The target is a universal stress protein from Haloarchaeobius, and the sequence used here may be a single domain of it.

Target sequence: MYDDILIPTDGKDGSTVAIEHGVDLAARHDARVHGLYVVDEDVFEHYAAMDAIENAEAALADLGEDALYQLAAAADRENLDVETVEVRGKPHEAILDYATDHDIDCIVMGEGQHTEEYRRLLGSCTERVVRLSDVPVLVVKA

Starting binder, a 71-residue minibinder: SEEEEQKEKNYLMFVILMELNDEILEKRMKKVFRELEETGDEEKAKEKLAEIAIQYEKEKQKIIEAYKAMQ

Modelled complex:
Amino acid sequence: MYDDILIPTDGKDGSTVAIEHGVDLAARHDARVHGLYVVDEDVFEHYAAMDAIENAEAALADLGEDALYQLAAAADRENLDVETVEVRGKPHEAILDYATDHDIDCIVMGEGQHTEEYRRLLGSCTERVVRLSDVPVLVVKA
Amino acid sequence: SEEEEQKEKNYLMFVILMELNDEILEKRMKKVFRELEETGDEEKAKEKLAEIAIQYEKEKQKIIEAYKAMQ
């Protein structure tokens, strides 16, 4: 049923539970795991404008490194093929574009990966993905 | 009003950036502790943590100053 499973992550606690469920699902289907960390372009631009931050891209990459490492390690423990990638853009668009470009069969996402302030200003990524996705979306509650 | 709406947007972004700065600190410290576990080099770890703390405070103040400038 599933050959390719996408697990988008923002590196927070909710993402950990989604990684666990997504990798378990992948193991049951011997699926390839895709880890995606999206650097929100609006947040990046504001953060990069800070004069004290010499390399905003490298600083934000540190956020994604840990989450993608944990996902890759979990997939490796199950002997699954894994691909991890970091992109910059609008999170819901980047997730949906990746799913189309890589023929993703299922998206596994955490609920509440972003704070209330983020959701009020930039919207809910999970809600938009669920609404717009052409493939099944599994939303994991922490 | 449009001015009140923009002030709210500025505040929300300020909160987001402050939280982001905290998260970056956490991840940088986590990386240092992983390196300490691998190498056992306590003096290097102490040095890196001190640098991270100084950088965190600089970045925090810049976010605060940027927000004040938007008011």

The site is mostly helical. Target Val43, His46, Tyr47, Met50, Ala59, Leu63, Tyr118 and Leu121 offer surfaces to pack against, bordered by acidic Asp62, Glu65, Asp66 and Glu117 and basic Lys12 and Arg120. The binder lays its first helix across this site, while its second reaches target Met50.

All structures and binding outcomes here are computed, and none comes from an experiment. Each candidate is built from and compared with the reference, the best design so far, which is initially the starting binder.

What do I16V and K27N, both in the first helix, do to binding?

Prediction: Binding stays about the same, and the reference stands. Binder Val16 keeps target Tyr118 and trades Glu117 and Leu121 for Val43. Binder Asn27 still touches target Leu63 but loses lysine's salt bridge to Asp66, suggesting that this bridge is dispensable.

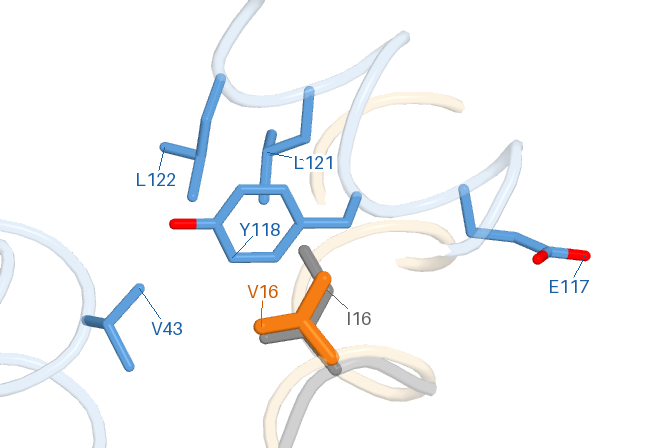
I16V near target Val43, Tyr118 and Leu121, with the old side chain gray, the new one orange and target residues blue. In every panel, a dashed line is a polar contact in that particular model; the text follows the consensus of the predictions, so the two can differ.

How does the first helix fare with L12K, L20Q and E23D?

Prediction: This candidate is expected to be a much weaker binder and is dropped. It has no reliable bound arrangement to inspect. In the reference, binder Leu12 packs against target Glu117, Arg120 and Leu121, and Leu20 against Tyr47, Leu60 and Leu63. Polar replacements plausibly suit these sheltered positions poorly.

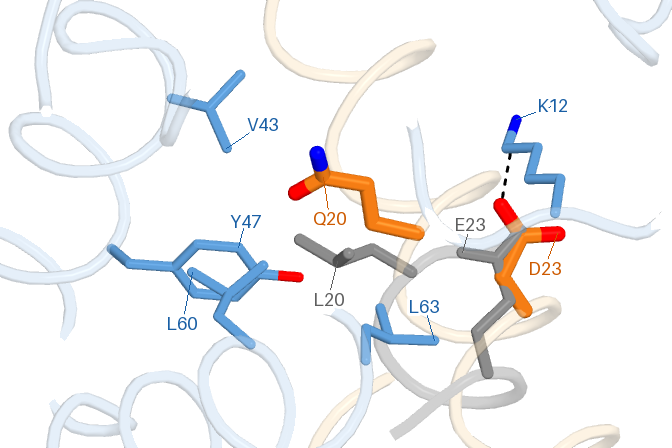
L20Q and E23D near target Lys12, Tyr47 and Leu63.

What follows from L20E and I24K in the first helix, with K58M in the second?

Prediction: The set is predicted to weaken binding severely and is discarded. The binder's placement becomes uncertain. Its Leu20 and Ile24 had shared target Tyr47 and Leu63, where burying charges would probably be costly, while its Lys58 had no lasting contact.

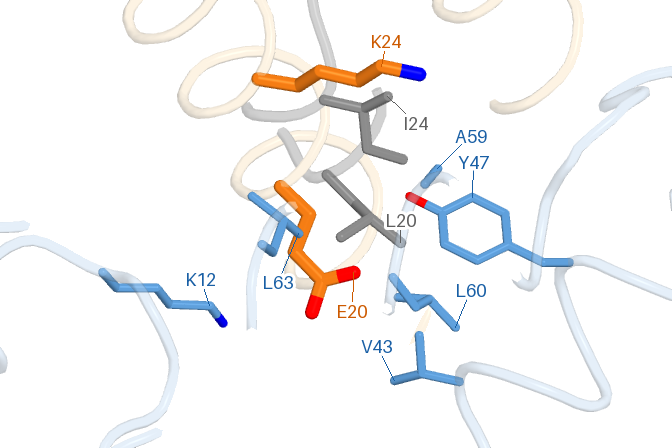
L20E and I24K near target Tyr47, Ala59 and Leu63.

What about M13Q, I24A and R28K along the first helix?

Prediction: A far weaker binder is expected, so the reference remains. No trustworthy complex emerges. The replacements may erode binder Met13's packing against target His46 and Leu121, Ile24's against Tyr47, Ala59 and Leu63, and Arg28's pairing with Asp62.

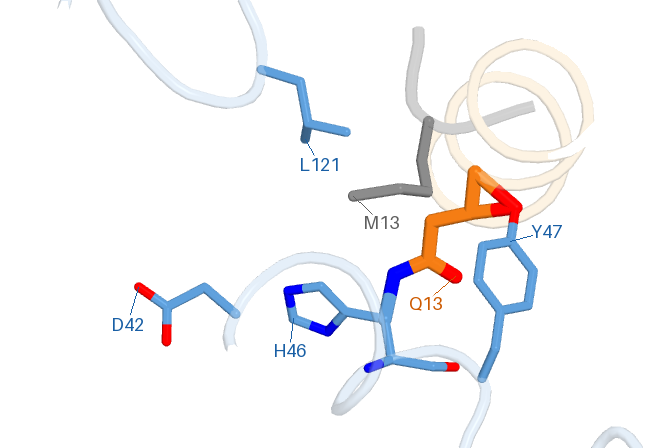
M13Q near target His46 and Leu121.

How does the second helix respond to E59M and A66H?

Prediction: The pair is predicted to strengthen binding greatly, and becomes the reference. Binder Glu59 only grazed target Tyr47, whereas Met59 lies against Tyr47, Met50 and Asp51. Binder His66 touches target Met50, as alanine did. Exchanging an acid for a flexible nonpolar chain plausibly suits this patch, though neither replacement is tested alone.

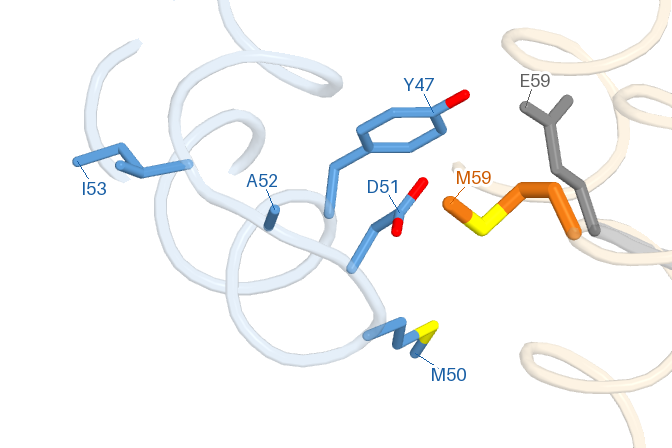
E59M near target Tyr47, Met50 and Asp51.

What is the effect of E23D in the first helix and E51Q in the second?

Prediction: Binding is essentially unchanged, and neither is kept. Binder Asp23 gives up contact with target Leu63 but preserves the salt bridge to Lys12, so a shorter acid appears sufficient. Binder position 51 has no consistent target contact either way.

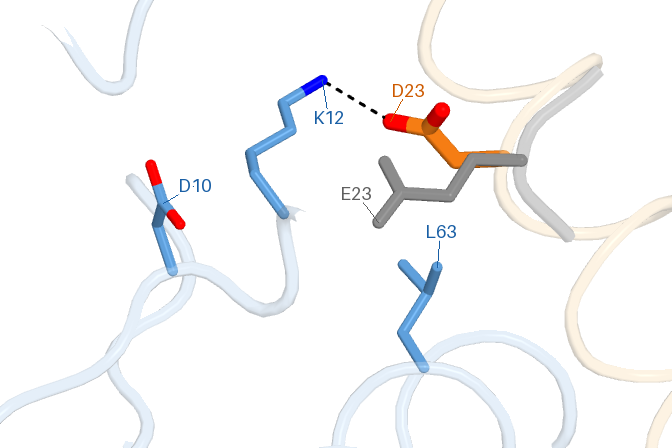
E23D near target Lys12 and Leu63.

What happens with L12M and R28F in the first helix?

Prediction: They are predicted to weaken binding sharply and are left behind. Binder Met12 keeps target Leu121 and gains Tyr118, but leaves Glu117 and Arg120. Binder Phe28 loses arginine's packing against target Ala59 and salt bridge to Asp62. An aromatic ring cannot supply that charge pairing, which may explain part of the decline.

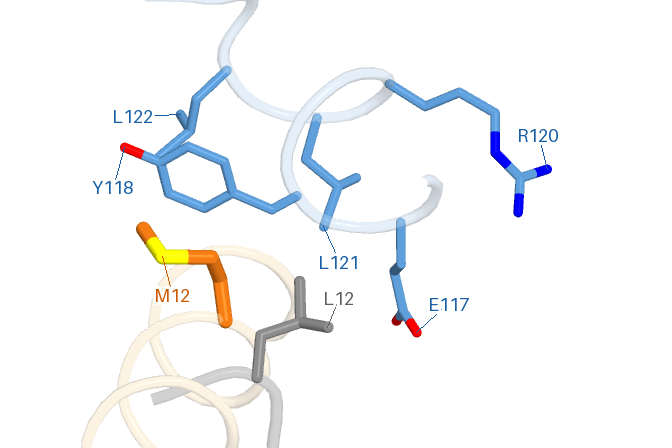
L12M near target Glu117, Tyr118, Arg120 and Leu121.

How do the first-helix replacements L17H and K30N compare?

Prediction: The candidate is expected to be a much weaker binder and is not retained. Binder His17 keeps leucine's partners, target His46 and Tyr47, adding Met50 and a hydrogen bond to the Val43 backbone. Binder Asn30 turns a salt bridge with target Asp66 into a hydrogen bond. The new bonds may not repay the lost charge and nonpolar character.

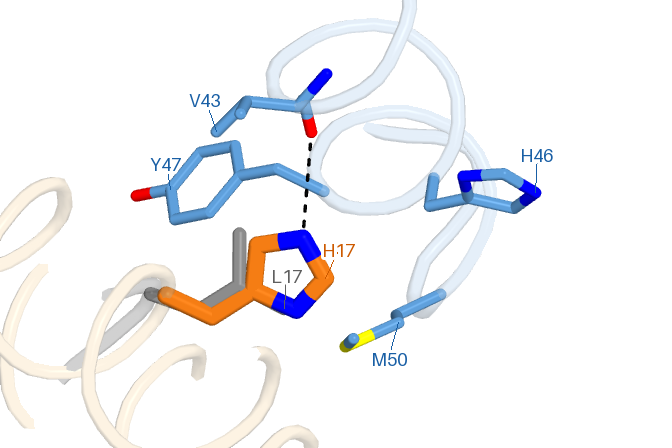
L17H near target Val43, His46, Tyr47 and Met50.

What comes of putting acids in the first helix with K9D and K31E?

Prediction: Binding is predicted to weaken greatly, so the reference holds. Binder Asp9 touches target Leu121, as lysine did. Binder Lys31 had a salt bridge to target Glu65, while Glu31 sits near the similarly charged Asp66. Repulsion from this acidic stretch is a likely contributor.

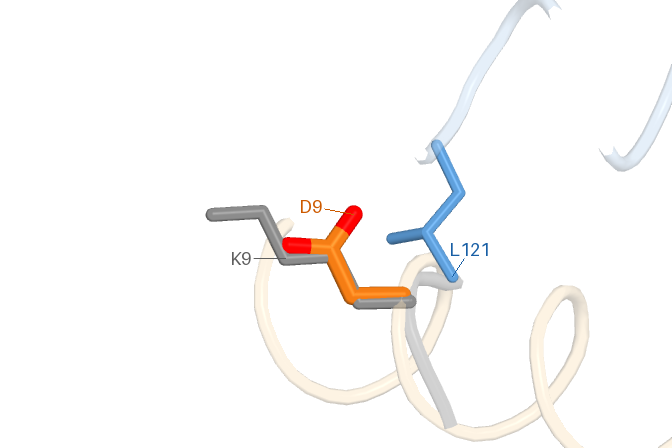
K9D near target Leu121.

Where do L17I and E23R, in the first helix, leave the design?

Prediction: A weaker binder is expected, and both are dropped. Binder Ile17 keeps target Tyr47 and trades His46 for Met50. Binder Arg23 hydrogen-bonds to the backbone of target Asp10 and Gly11, but puts positive charge beside Lys12, where glutamate formed a salt bridge. That reversal may outweigh the new bonds.

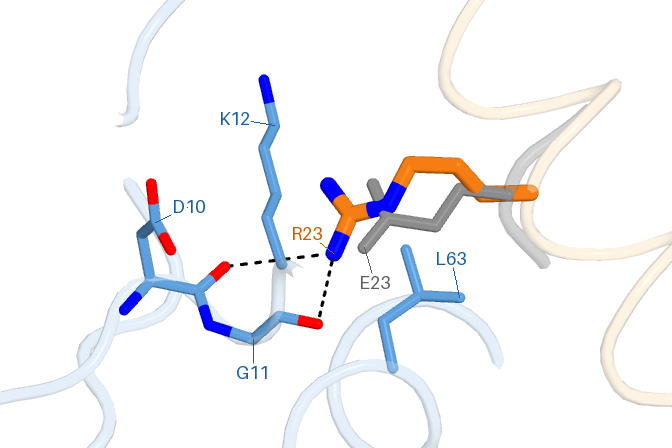
E23R near target Asp10, Gly11 and Lys12.

What do I24V and K30R bring to the first helix?

Prediction: Together they are predicted to strengthen binding, giving a new reference. Binder Val24 keeps target Ala59 and Leu63 but no longer reaches Tyr47, which now hydrogen-bonds to binder Asn21. Binder Arg30 maintains the salt bridge to target Asp66. The smaller valine may make room for the new bond, though credit belongs to the pair.

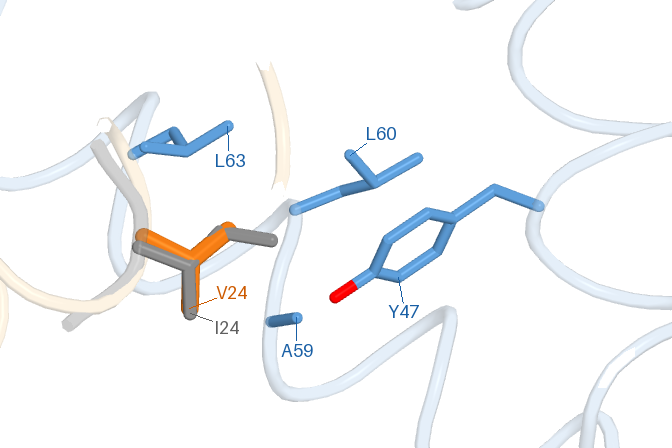
I24V near target Tyr47, Ala59 and Leu63.

How does binding respond to E23M in the first helix and M59H in the second?

Prediction: The candidate is expected to be a far weaker binder and is set aside. Binder Met23 touches target Lys12 and Leu63 but cannot form the salt bridge. Binder His59 leaves target Tyr47 and Met50 for Ile53 and a hydrogen bond to the Ala52 backbone. Either loss could matter.

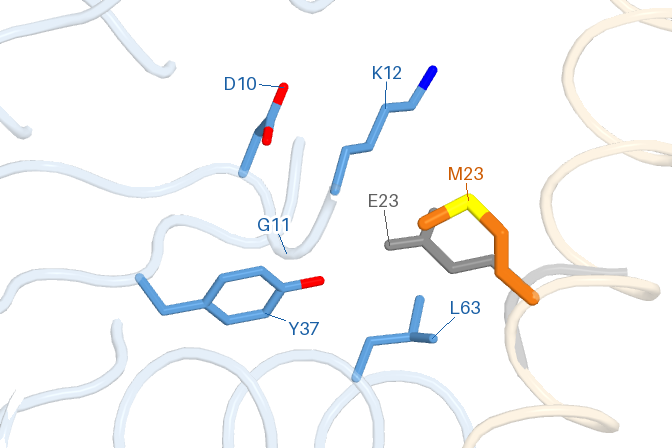
E23M near target Lys12 and Leu63.

What results from the first-helix amides L17Q and K31N?

Prediction: They are predicted to weaken binding substantially and are not kept. Binder Gln17 stays against target His46 and Tyr47 and hydrogen-bonds to the backbone of Val43 and Tyr47. Binder Asn31 loses the salt bridge to target Glu65 and only brushes Asp62. Again, hydrogen bonds seem a poor exchange for leucine and a charge pair.

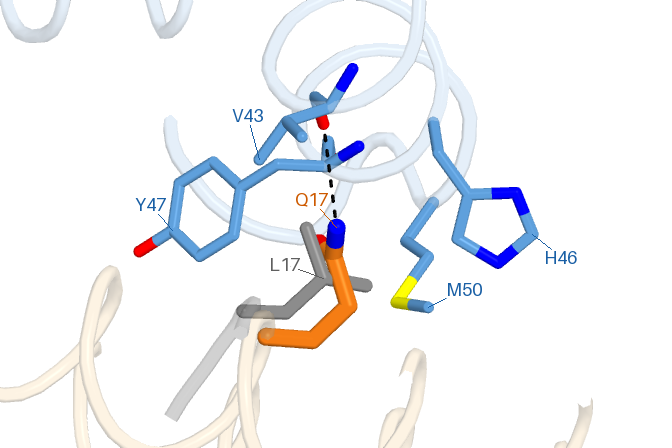
L17Q near target Val43, His46 and Tyr47.

What if bulk moves along the first helix through I16G and L20F?

Prediction: This is expected to be a weaker binder, leaving the reference in place. Binder Phe20 adds target Val39, Val43 and Leu60 to leucine's Tyr47 and Leu63. Binder Gly16, however, loses target Glu117, Tyr118 and Leu121 and scarcely reaches Val43. Glycine also tends to destabilize helices, so it could mask any benefit from the ring.

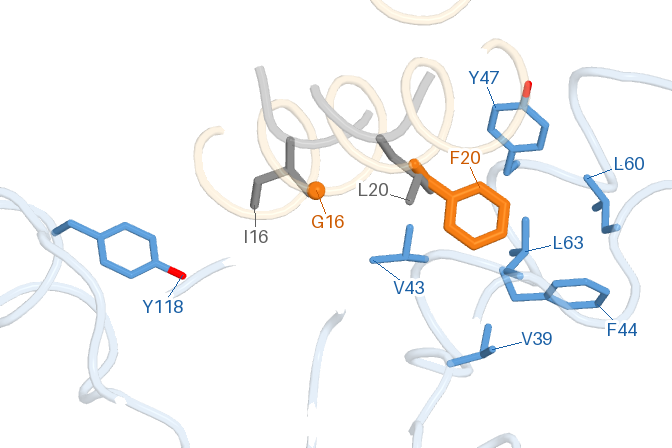
L20F and I16G near target Val43, Tyr47, Leu63 and Tyr118.

How do E19A in the first helix and I63Q in the second turn out?

Prediction: The pair is predicted to weaken binding drastically and is discarded. No dependable binding geometry is found. Binder Glu19 had hydrogen-bonded to target Thr115, albeit near the acidic Glu117, and binder Ile63 only skimmed target Met50. These modest contacts do not readily explain so large a loss.

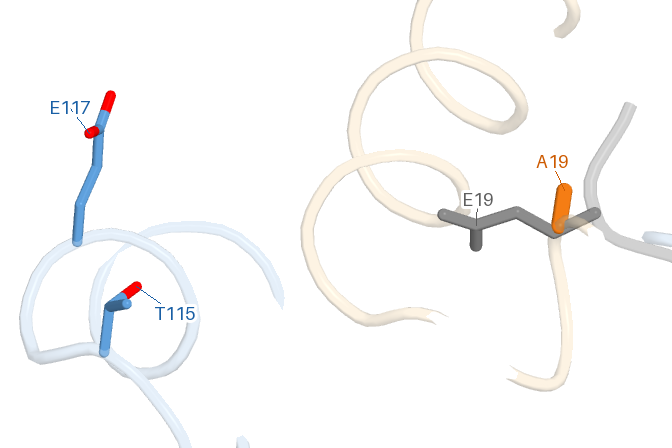
E19A near target Thr115 and Glu117.

What changes with K27N in the first helix and I63M in the second?

Prediction: A weaker binder is expected, so neither carries forward. Binder Met63 packs more fully against target Met50. Binder Asn27 keeps target Leu63 but loses Asp66 and a hydrogen bond to the Gly11 backbone, and binder Arg28 loses its salt bridge to target Asp62. Since K27N was tolerated earlier, its effect may depend on accompanying residues.

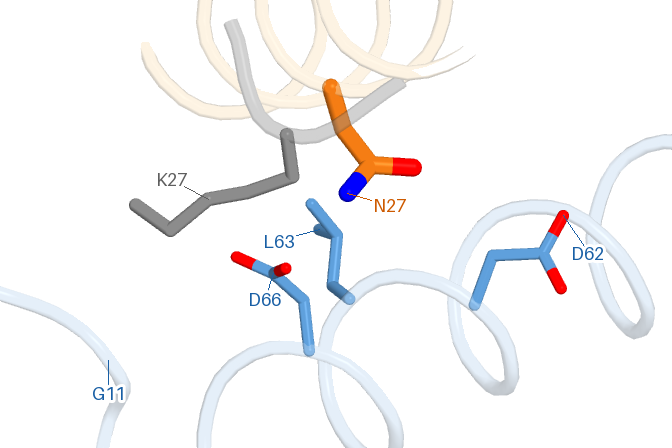
K27N near target Gly11, Leu63 and Asp66.

What is the outcome of N21D and E23A in the first helix?

Prediction: Binding is predicted to weaken considerably, and the reference stays. Binder Asp21 retains the hydrogen bond to target Tyr47, but binder Ala23 loses the salt bridge to target Lys12. Along with the arginine and methionine candidates, this suggests that position 23 needs an acid.

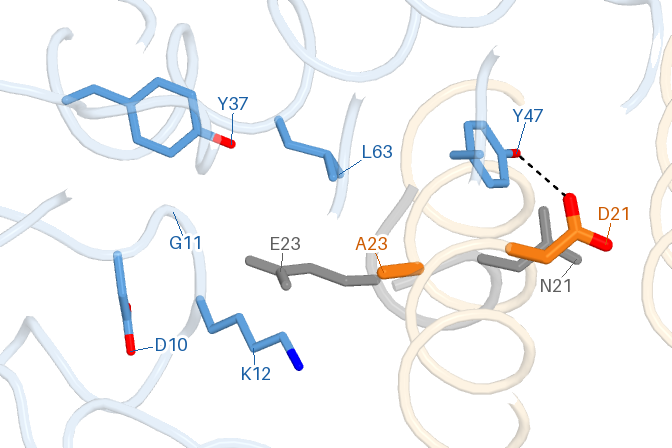
E23A and N21D near target Lys12, Tyr47 and Leu63.

How do the shorter first-helix side chains of L20V, E23D and K27V perform?

Prediction: This candidate is expected to be a stronger binder and becomes the reference. Binder Val20 keeps target Tyr47 and Asp23 keeps the Lys12 salt bridge, while both leave Leu63. Binder Val27 loses lysine's bond to target Gly11 but packs against Asp62, Leu63 and Asp66. Compact side chains may seat the helix better, though their separate contributions are unknown.

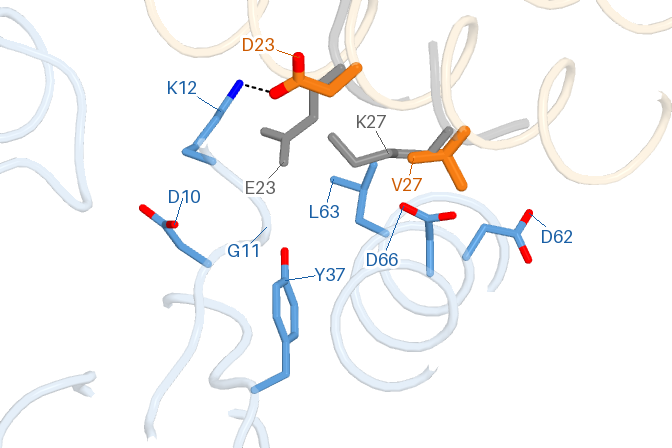
K27V and E23D near target Lys12, Asp62, Leu63 and Asp66.

What do E19R in the first helix and M70Q in the second do?

Prediction: Binding remains about level, and neither is adopted. Binder Arg19 still touches target Thr115 but loses the hydrogen bond, and exchanges one like-charged target neighbor, Glu117, for another, Lys12. That hydrogen bond therefore seems optional. Binder position 70 makes no stable target contact before or after.

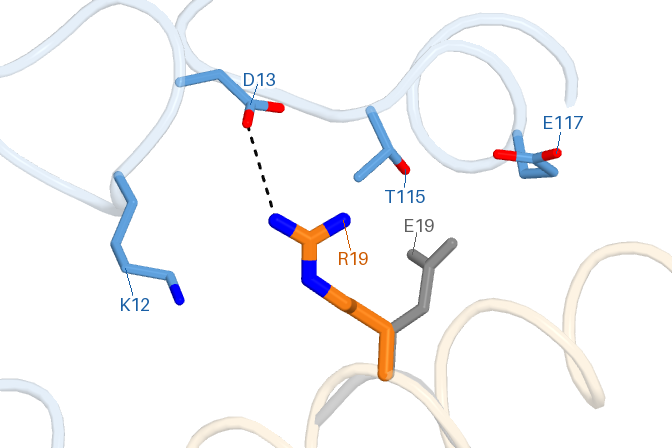
E19R near target Lys12, Thr115 and Glu117.

The best design overall carries L20V, E23D, I24V, K27V, K30R, E59M and A66H. It is expected to be a much stronger binder than the starting design, and its interface is modelled with confidence.

Final binder: SEEEEQKEKNYLMFVILMEVNDDVLEVRMRKVFRELEETGDEEKAKEKLAEIAIQYEKMKQKIIEHYKAMQ

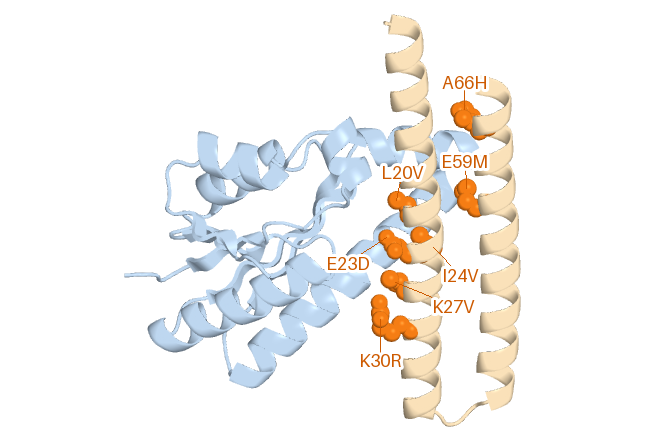
The final complex, with the target pale blue, the binder pale orange and side chains that differ from the start as orange spheres.

For this target, the predictions favor a nonpolar stripe along the binder's first helix. Binder Leu12, Met13, Ile16 and Leu17 cover the region around target His46, Tyr47, Tyr118 and Leu121, and compact valines at 20, 24 and 27 continue across Tyr47, Ala59 and Leu63. On the second helix, the favored pairing is binder Met59 against target Tyr47 and Met50, with binder His66 also on Met50.

Around this packing, they favor complementary charges: an acid at binder position 23 for target Lys12, and basic residues at binder 28, 30 and 31 for target Asp62, Asp66 and Glu65, respectively. Binder position 19 tolerates a long side chain of either charge.

The predictions argue against polar replacements in the stripe, glycine at binder 16, removing the acid at 23, and placing an acid at 31. Because the replacements come in groups, these preferences are inferences from combinations.